Our target is a bacterial protein, Peptidase M15A: MSLIEYKLKSAWPKSRYPNISFDEWACSHSGRCVVDKDFLDRLQALRTKLGFPLIITSGYRSETHPVEAKKKKLGAHTTGKAVDIKISGAKAWELLMSCSEFGFTGIGLKQTGDMDSRFIHLDTMTEGEGFPRPWVWTY

Our starting binder is a nanobody, numbered sequentially along its chain: QVQLVESGGGLVQPGRSLRLSCAASGYTGSFASMAWYRQAPGKQRELVASILLDIIIDYADSVKGRFTISRDNGKNTVYLQMNSLKPEDTAVYYCNVRYWGYWGQGTQVTVSS

Co-folded model of the target and the binder:
């Protein structure tokens, strides 16, 4: 079990995750901040490898988050093993070419429509958790 | 096909040191994370140390301060420096590429007087 809940922003391990903040990771609905240590380690390493900021639009989601509450099966974000990154163009290409090195096996693409609305979903879910992986999909 | 080859194991007296090496072949890219696991007879395999790039390093509590994991820059070779060895460190040590599930065949470390 690698899940850790940070109940206080001051407890956030800034030295381990210098480029990922408590506020970015916490559920936007509930304010809870649940981290899968293995996943967040990989995300920090990807960010370090790429050398440019990753704009995280969604990290952990509690089960009560409106998007998750509508689902029959809870999504990957409720496990702390998924992230949505606002990204497009050349940076999206660089992210995609690098992410397999870190074992991101779930890749969701929103690369249509307004550039500001474009994002990539990354996760490390497994077939044992009920997610076919590796898998690429579009929104 | 990727192969991992461990070396450097052996029989040593308590308090002595060993340095394990693991080299990957059959792959020209880099592996983000490499690790050492160990398995003593009748016990489950346990993580000893892991290194992600060269920026995130973790150790099992039982070896912290005595063992050091490192890797060659730009190569798929990982090392484990084992100092102040104890009889309870006796195990087969396995090299692992964390995210792709590649394992070596293991190298025996025996610490006995």
């Amino acid at each position: 079990m690698s899940l850790i809940e940070y109940k206080l922003k001051s407890a956030w391990p800034k030295s381990r995750y210098p480029n990922i903040s408590f506020d970015e990771w916490a559920c936007s609905h509930s304010g809870r901040c649940v981290v899968d240590k293995d996943f967040l380690d990989r995300l920090q390493a990807l960010r370090t490898k790429l050398g440019f900021p990753l704009i995280i639009t969604s990290g952990y989601r509690s089960e009560t988050h409106p998007v998750e509450a509508k689902k029959k099966k809870l999504g990957a974000h409720t496990t702390g093993k998924a992230v949505d990154i606002k990204i497009s163009g050349a940076k999206a290409w660089e992210l995609l070419m690098s992410c397999s090195e870190f074992g991101f096996t779930g890749i969701g693409l929103k690369q249509t429509g307004d550039m500001d609305s474009r994002f990539i979903h990354l996760d490390t879910m497994t077939e044992g958790e009920g997610f076919p992986r590796p898998w690429v999909w579009t929104y | 096909q990727v192969q991992l080859v461990e070396s450097g194991g052996g029989l040593v007296q308590p308090g002595r040191s060993l340095r394990l090496s693991c080299a990957a072949s059959g792959y020209t890219g880099s592996f983000a994370s490499m690790a050492w696991y160990r398995q003593a007879p009748g016990k489950q395999r346990e993580l000893v140390a892991s290194i992600l790039l060269d920026i995130i390093i973790d150790y099992a509590d039982s070896v912290k301060g005595r063992f050091t994991i490192s890797r060659d820059n730009g190569k798929n070779t990982v090392y484990l420096q084992m100092n102040s060895l104890k009889p309870e460190d006796t195990a087969v040590y396995y090299c692992n590429v964390r995210y792709w599930g590649y394992w070596g065949q293991g190298t025996q470390v025996t610490v006995s007087s």

The site is a mostly helical surface of the target. It runs from the charged Lys37, Asp38, Asp41 and Arg42 through Ala45 and Thr48, with Glu101 and Phe102 alongside and a loop carrying Arg16 at the edge. All three of the nanobody's binding loops, CDR1 to CDR3, start out in contact with it.

Every structure here is computed, and every verdict on binding is a prediction from a modelled interface, not a measurement. Each design makes one replacement in the parent, the best design up to that point.

We begin in CDR2 with Leu52Asp, after which predicted affinity is sharply reduced. The leucine rests against the target's Asp41, Ala45 and Phe102, and with aspartate the binder cannot be placed reliably. Probably we lose a hydrophobic contact and also push a negative charge toward Asp41.

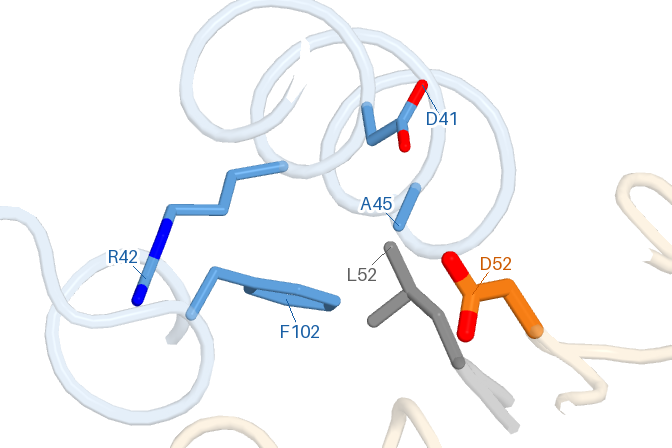
Leu52Asp, with the old side chain in gray, the new one in orange, and the target's Asp41, Arg42, Ala45 and Phe102 in blue. Each close-up shows one of several predicted models, with close polar atoms joined by dashes; the discussion ignores those that don't recur across predictions.

Ile56Thr, in the same loop, greatly weakens predicted binding. Isoleucine lies against the target's Asp41, while the threonine design finds no dependable position. Threonine is also branched, but it is smaller and polar, so it may cover that surface too poorly.

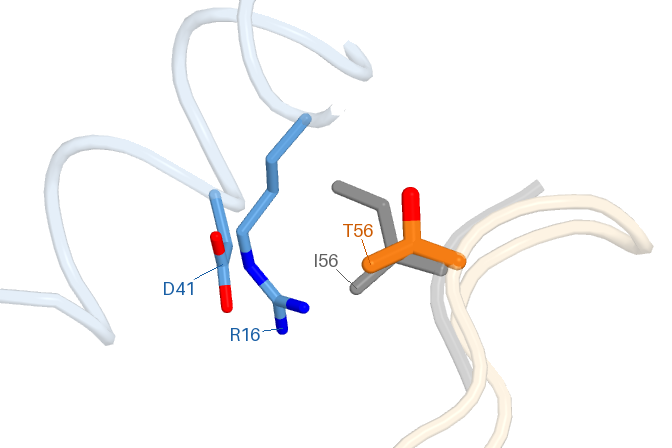
Ile56Thr beside the target's Arg16 and Asp41.

In CDR3, Arg98Lys is predicted to underperform the parent by a wide margin. The arginine forms a salt bridge with the target's Asp38, and with lysine the complex becomes uncertain. The positive charge is still there, which suggests that arginine's reach, or its ability to meet a carboxylate with two nitrogens, matters too.

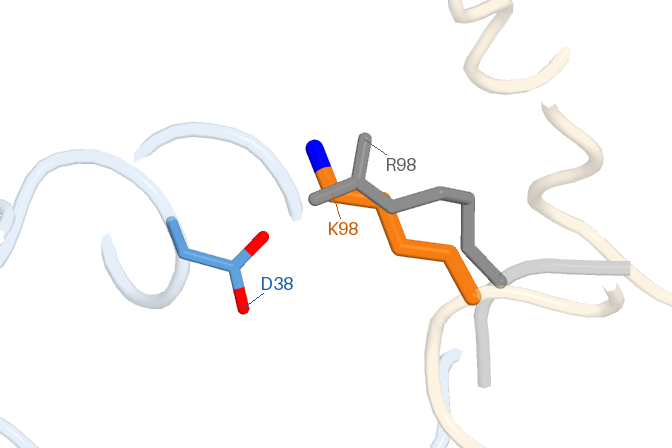
Arg98Lys with the target's Asp38.

Now CDR1, and Ser30Trp versus the parent: weaker predicted binding. Serine makes a hydrogen bond to the target's Glu101, whereas the tryptophan design has no well-defined fit. A large ring may be hard to accommodate where a small hydroxyl sat.

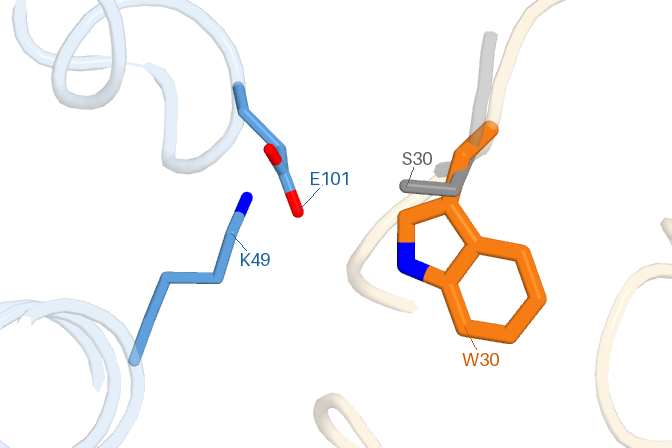
Ser30Trp near the target's Lys49 and Glu101.

Think of Tyr99Phe, in CDR3, as a large downgrade to predicted binding. The tyrosine nestles against the target's Arg42, Phe102 and Gly103, and phenylalanine yields no trustworthy complex. Only the hydroxyl has gone, so the ring alone seems insufficient, although the parent's contacts do not show why.

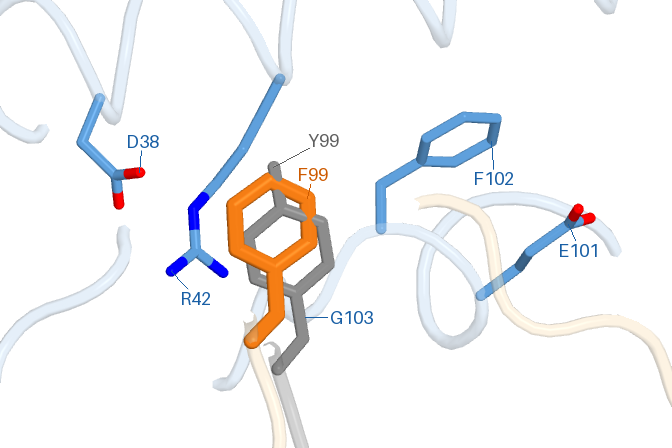
Tyr99Phe among the target's Asp38, Arg42, Glu101, Phe102 and Gly103.

Next door, predicted affinity after Trp100Arg is improved. Both side chains only graze the target's Ser100 and Glu101. Elsewhere, the binder's Ile56 picks up the target's Gln44, while its Ser30 loses the hydrogen bond to Glu101. These small shifts do not clearly explain the gain, though a flexible chain may suit this edge better than a bulky ring. This design becomes the parent.

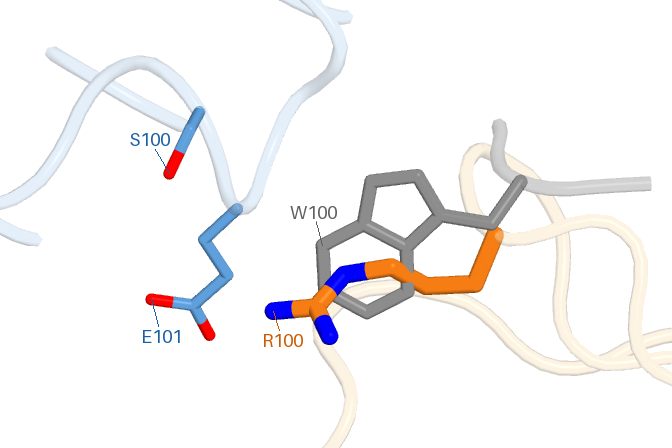
Trp100Arg next to the target's Ser100 and Glu101.

Back in CDR1, Ser30Thr has essentially no effect on predicted binding. In this parent, serine hardly reaches the target's Glu101, and threonine does the same. There seems to be room for an extra methyl group, and we keep serine.

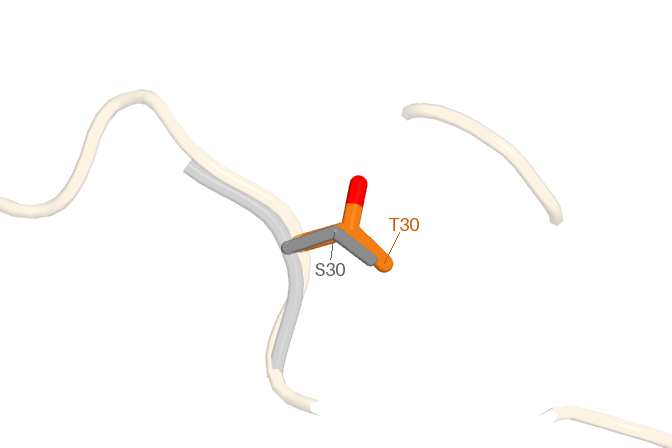
Ser30Thr, with no target residue close enough to be drawn.

Asp58Ser, in CDR2, is computed to fall far short of the parent. The aspartate forms salt bridges with the target's Arg16 and Lys37, despite sitting close to the like charge of Asp41. With serine, no convincing complex emerges. The two attractions, which serine cannot supply, apparently outweigh the one repulsion.

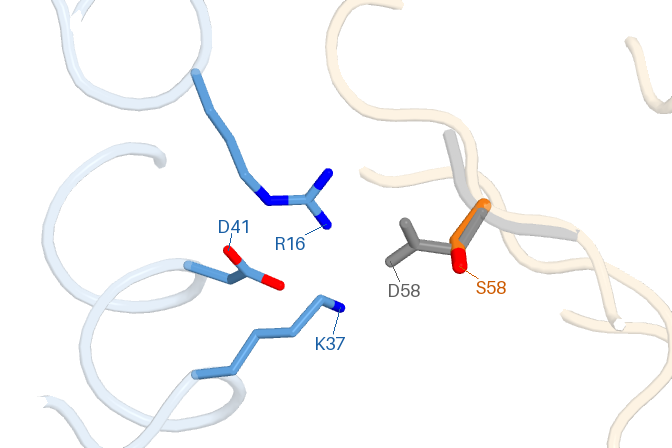
Asp58Ser laid onto the parent's pose, with the target's Arg16, Lys37 and Asp41.

Ile56Val versus the parent gives much weaker predicted binding. Isoleucine now contacts both Asp41 and Gln44 of the target, and valine leaves the binder's placement in doubt. Valine is nonpolar and just one carbon shorter. Taken with threonine, it suggests that this position needs isoleucine's full length.

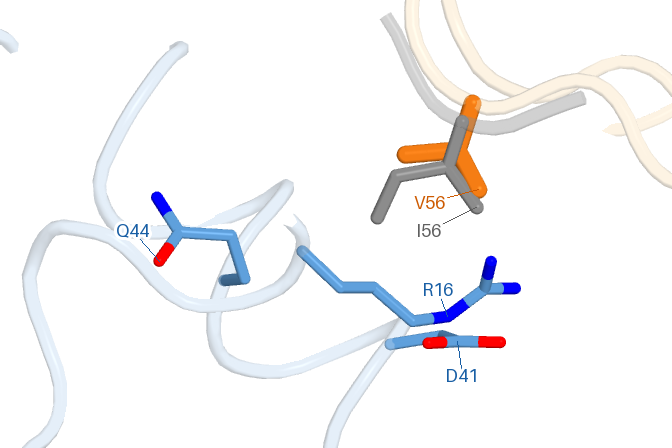
Ile56Val with the target's Arg16, Asp41 and Gln44.

One position earlier, think of Ile55Trp as an upgrade to predicted binding. Isoleucine touches only the target's Thr48. Tryptophan instead lies against Arg16, Pro18 and Gln44, and hydrogen-bonds to the backbone at Ser15 and Arg16. Its broad ring and NH donor plausibly let it engage a loop that isoleucine misses.

The rest of the interface adjusts. The binder's Leu53, Ile56 and Arg100 gain contacts with the target's Gln44, Arg16 and Glu101, respectively. Its Ala32 loses Glu101, and Leu52 and Leu53 both lose Phe102. We carry Trp55 forward together with Arg100.

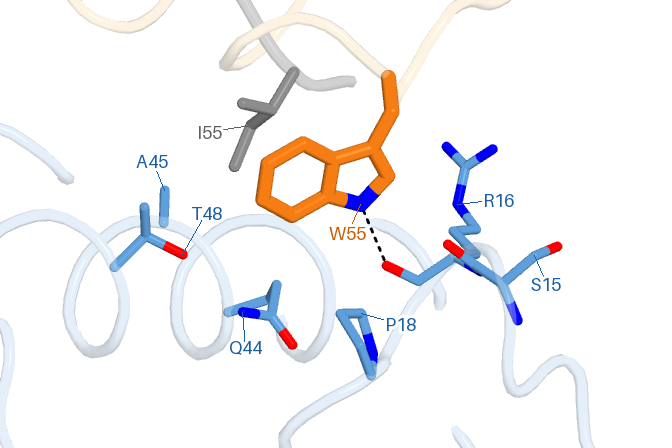
Ile55Trp with the target's Ser15, Arg16, Pro18, Gln44, Ala45 and Thr48.

Predicted affinity after Asp58Glu is greatly reduced. Like aspartate, glutamate bridges to the target's Arg16 and Lys37 and sits near Asp41, so the contacts do not explain the drop. Perhaps the longer chain makes those same pairings with poorer geometry.

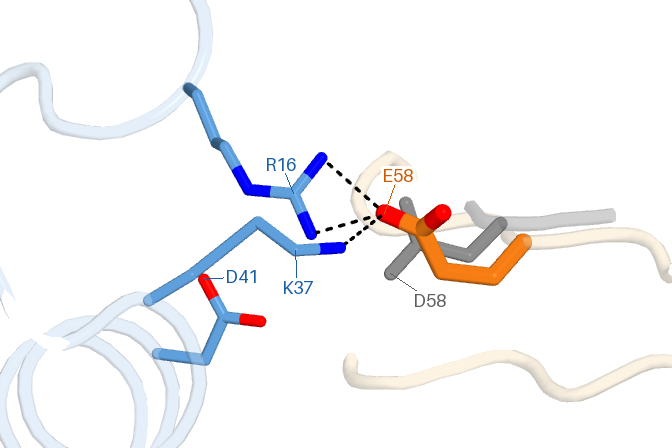
Asp58Glu with the target's Arg16, Lys37 and Asp41.

Tyr99Gln severely weakens predicted binding. In this parent the tyrosine sits against the target's Arg42 and Phe102, and the glutamine design fails to settle into a credible fit. Glutamine offers a polar tip without a ring, and phenylalanine offered the reverse. The site may want both.

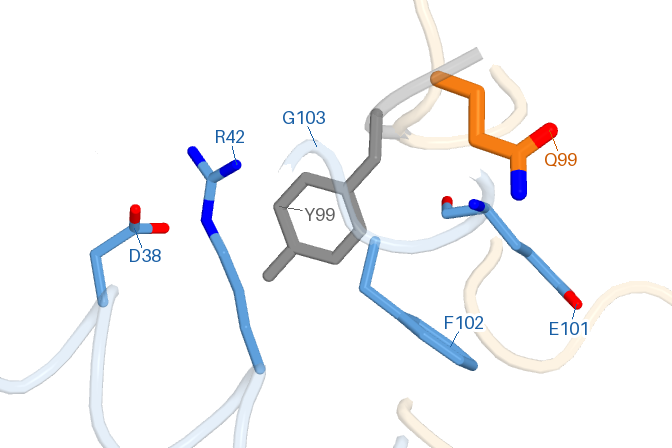
Tyr99Gln laid onto the parent's pose, with the target's Asp38, Arg42, Glu101, Phe102 and Gly103.

In CDR1, Ala32Pro is predicted to trail the parent badly. Alanine touches the target's Phe102, and proline touches Glu101 as well. But three other binder residues lose contacts: Leu53 with Gln44, Trp55 with Arg16, and Arg100 with Glu101. Proline restricts the backbone and removes its NH, which may disturb how the loops sit.

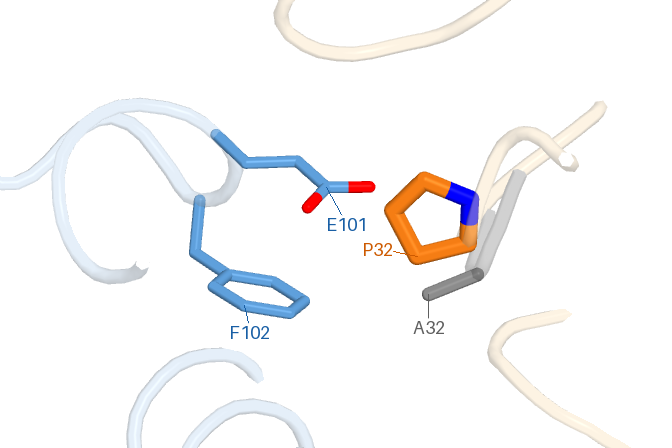
Ala32Pro against the target's Glu101 and Phe102.

Asp58Gln versus the parent: far weaker predicted binding. A neutral amide cannot replace the salt bridges to the target's Arg16 and Lys37, and the modelled complex is unreliable. Serine, glutamate and glutamine together suggest that both the charge and the short length of aspartate count.

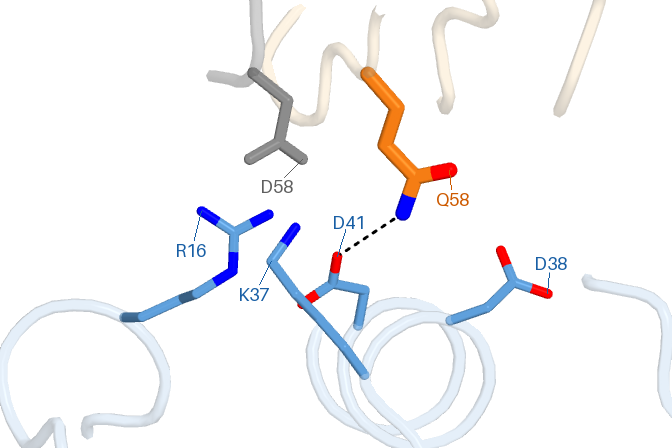
Asp58Gln with the target's Arg16, Lys37, Asp38 and Asp41.

Think of Asp54Pro, also in CDR2, as a step up in predicted binding. Neither residue makes a lasting contact with the target, so the effect is presumably indirect. The binder's Leu52 regains the target's Phe102 and Tyr99 gains a hydrogen bond to Asp38, while Trp55 loses Gln44. Proline may hold the loop in a useful shape, or shedding a negative charge may help. Pro54 joins Trp55 and Arg100 in the parent.

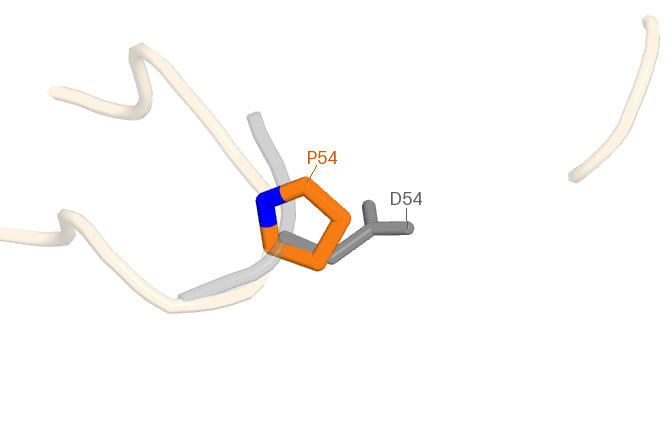
Asp54Pro, with no target residue near enough to be shown.

Predicted affinity after Tyr99His is much lower. Tyrosine now hydrogen-bonds to the target's Asp38 while lying against Arg42 and Phe102. Histidine keeps only Arg42, and the binder's Leu52 loses Phe102 too. Histidine is both aromatic and polar, but probably too short to span the same partners.

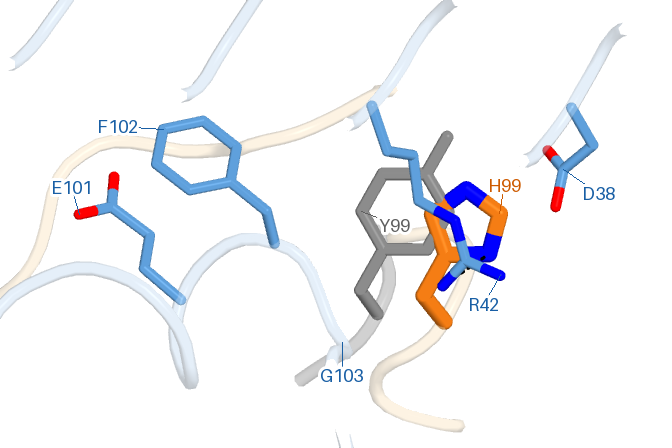
Tyr99His among the target's Asp38, Arg42, Glu101, Phe102 and Gly103.

Arg100Met leaves predicted binding about where it is. Arginine rests against the target's Glu101, which methionine merely brushes. The binder's Ala32 gains contact with Glu101, while Tyr99 loses its hydrogen bond to Asp38. Since a neutral chain does about as well, the earlier gain over tryptophan probably does not depend on positive charge. We keep arginine.

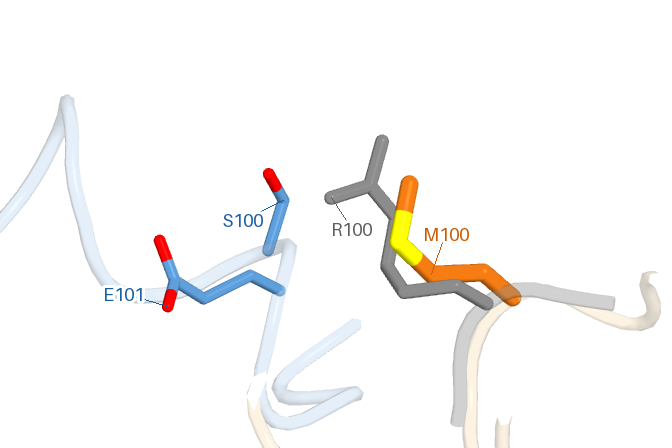
Arg100Met next to the target's Ser100 and Glu101.

Ala32His is predicted to roughly match the parent. Both residues make only glancing contact with the target's Glu101. A larger side chain is tolerated, which fits the idea that proline's trouble lay in the backbone. Alanine stays.

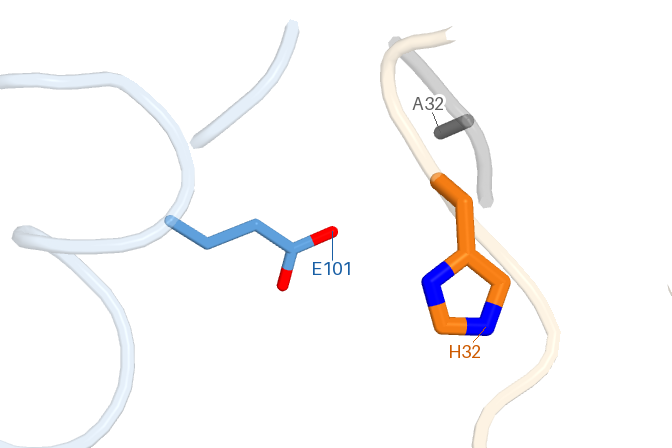
Ala32His near the target's Glu101.

The best design overall is Asp54Pro+Ile55Trp+Trp100Arg. It is predicted to bind far better than the starting nanobody, with moderate confidence in the modelled interface.

Here is its sequence: QVQLVESGGGLVQPGRSLRLSCAASGYTGSFASMAWYRQAPGKQRELVASILLPWIIDYADSVKGRFTISRDNGKNTVYLQMNSLKPEDTAVYYCNVRYRGYWGQGTQVTVSS

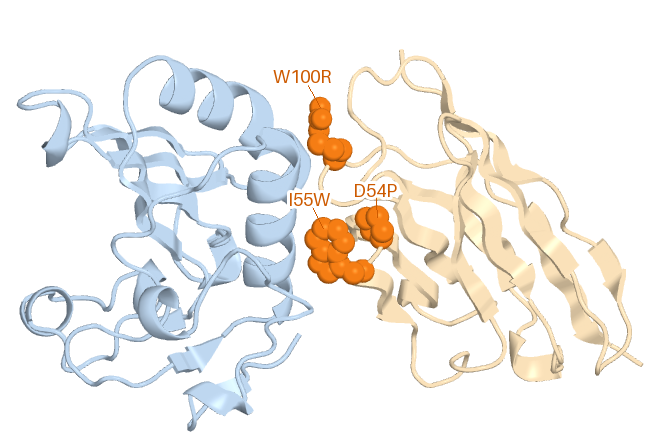
The whole final complex, with the target in pale blue, the binder in pale orange, and the side chains that differ from the start as orange spheres.

So what does this target want? The predictions favor an interface carried by CDR2 and CDR3, with two charged anchors: the binder's short, acidic Asp58 against the target's Arg16 and Lys37, and its Arg98 against the target's Asp38. They favor tyrosine at binder position 99, with a ring against the target's Arg42 and Phe102 and a hydroxyl that can reach Asp38.

They also favor full-sized hydrophobic side chains at binder positions 52 and 56, over the target's helix around Asp41. Leu53 adds to that patch, though it was never varied. Tryptophan at 55 extends the interface to the target's Arg16 loop, with proline beside it at 54. The binder's edges are more forgiving, accepting serine or threonine at 30, alanine or histidine at 32, and arginine or methionine at 100.

The predictions argue against an acid at binder position 52, a shorter chain at 56, proline at 32, and tryptophan at 30 or 100. Above all, they warn against look-alike replacements in the core, where even glutamate for Asp58, lysine for Arg98 or phenylalanine for Tyr99 carries a large predicted cost.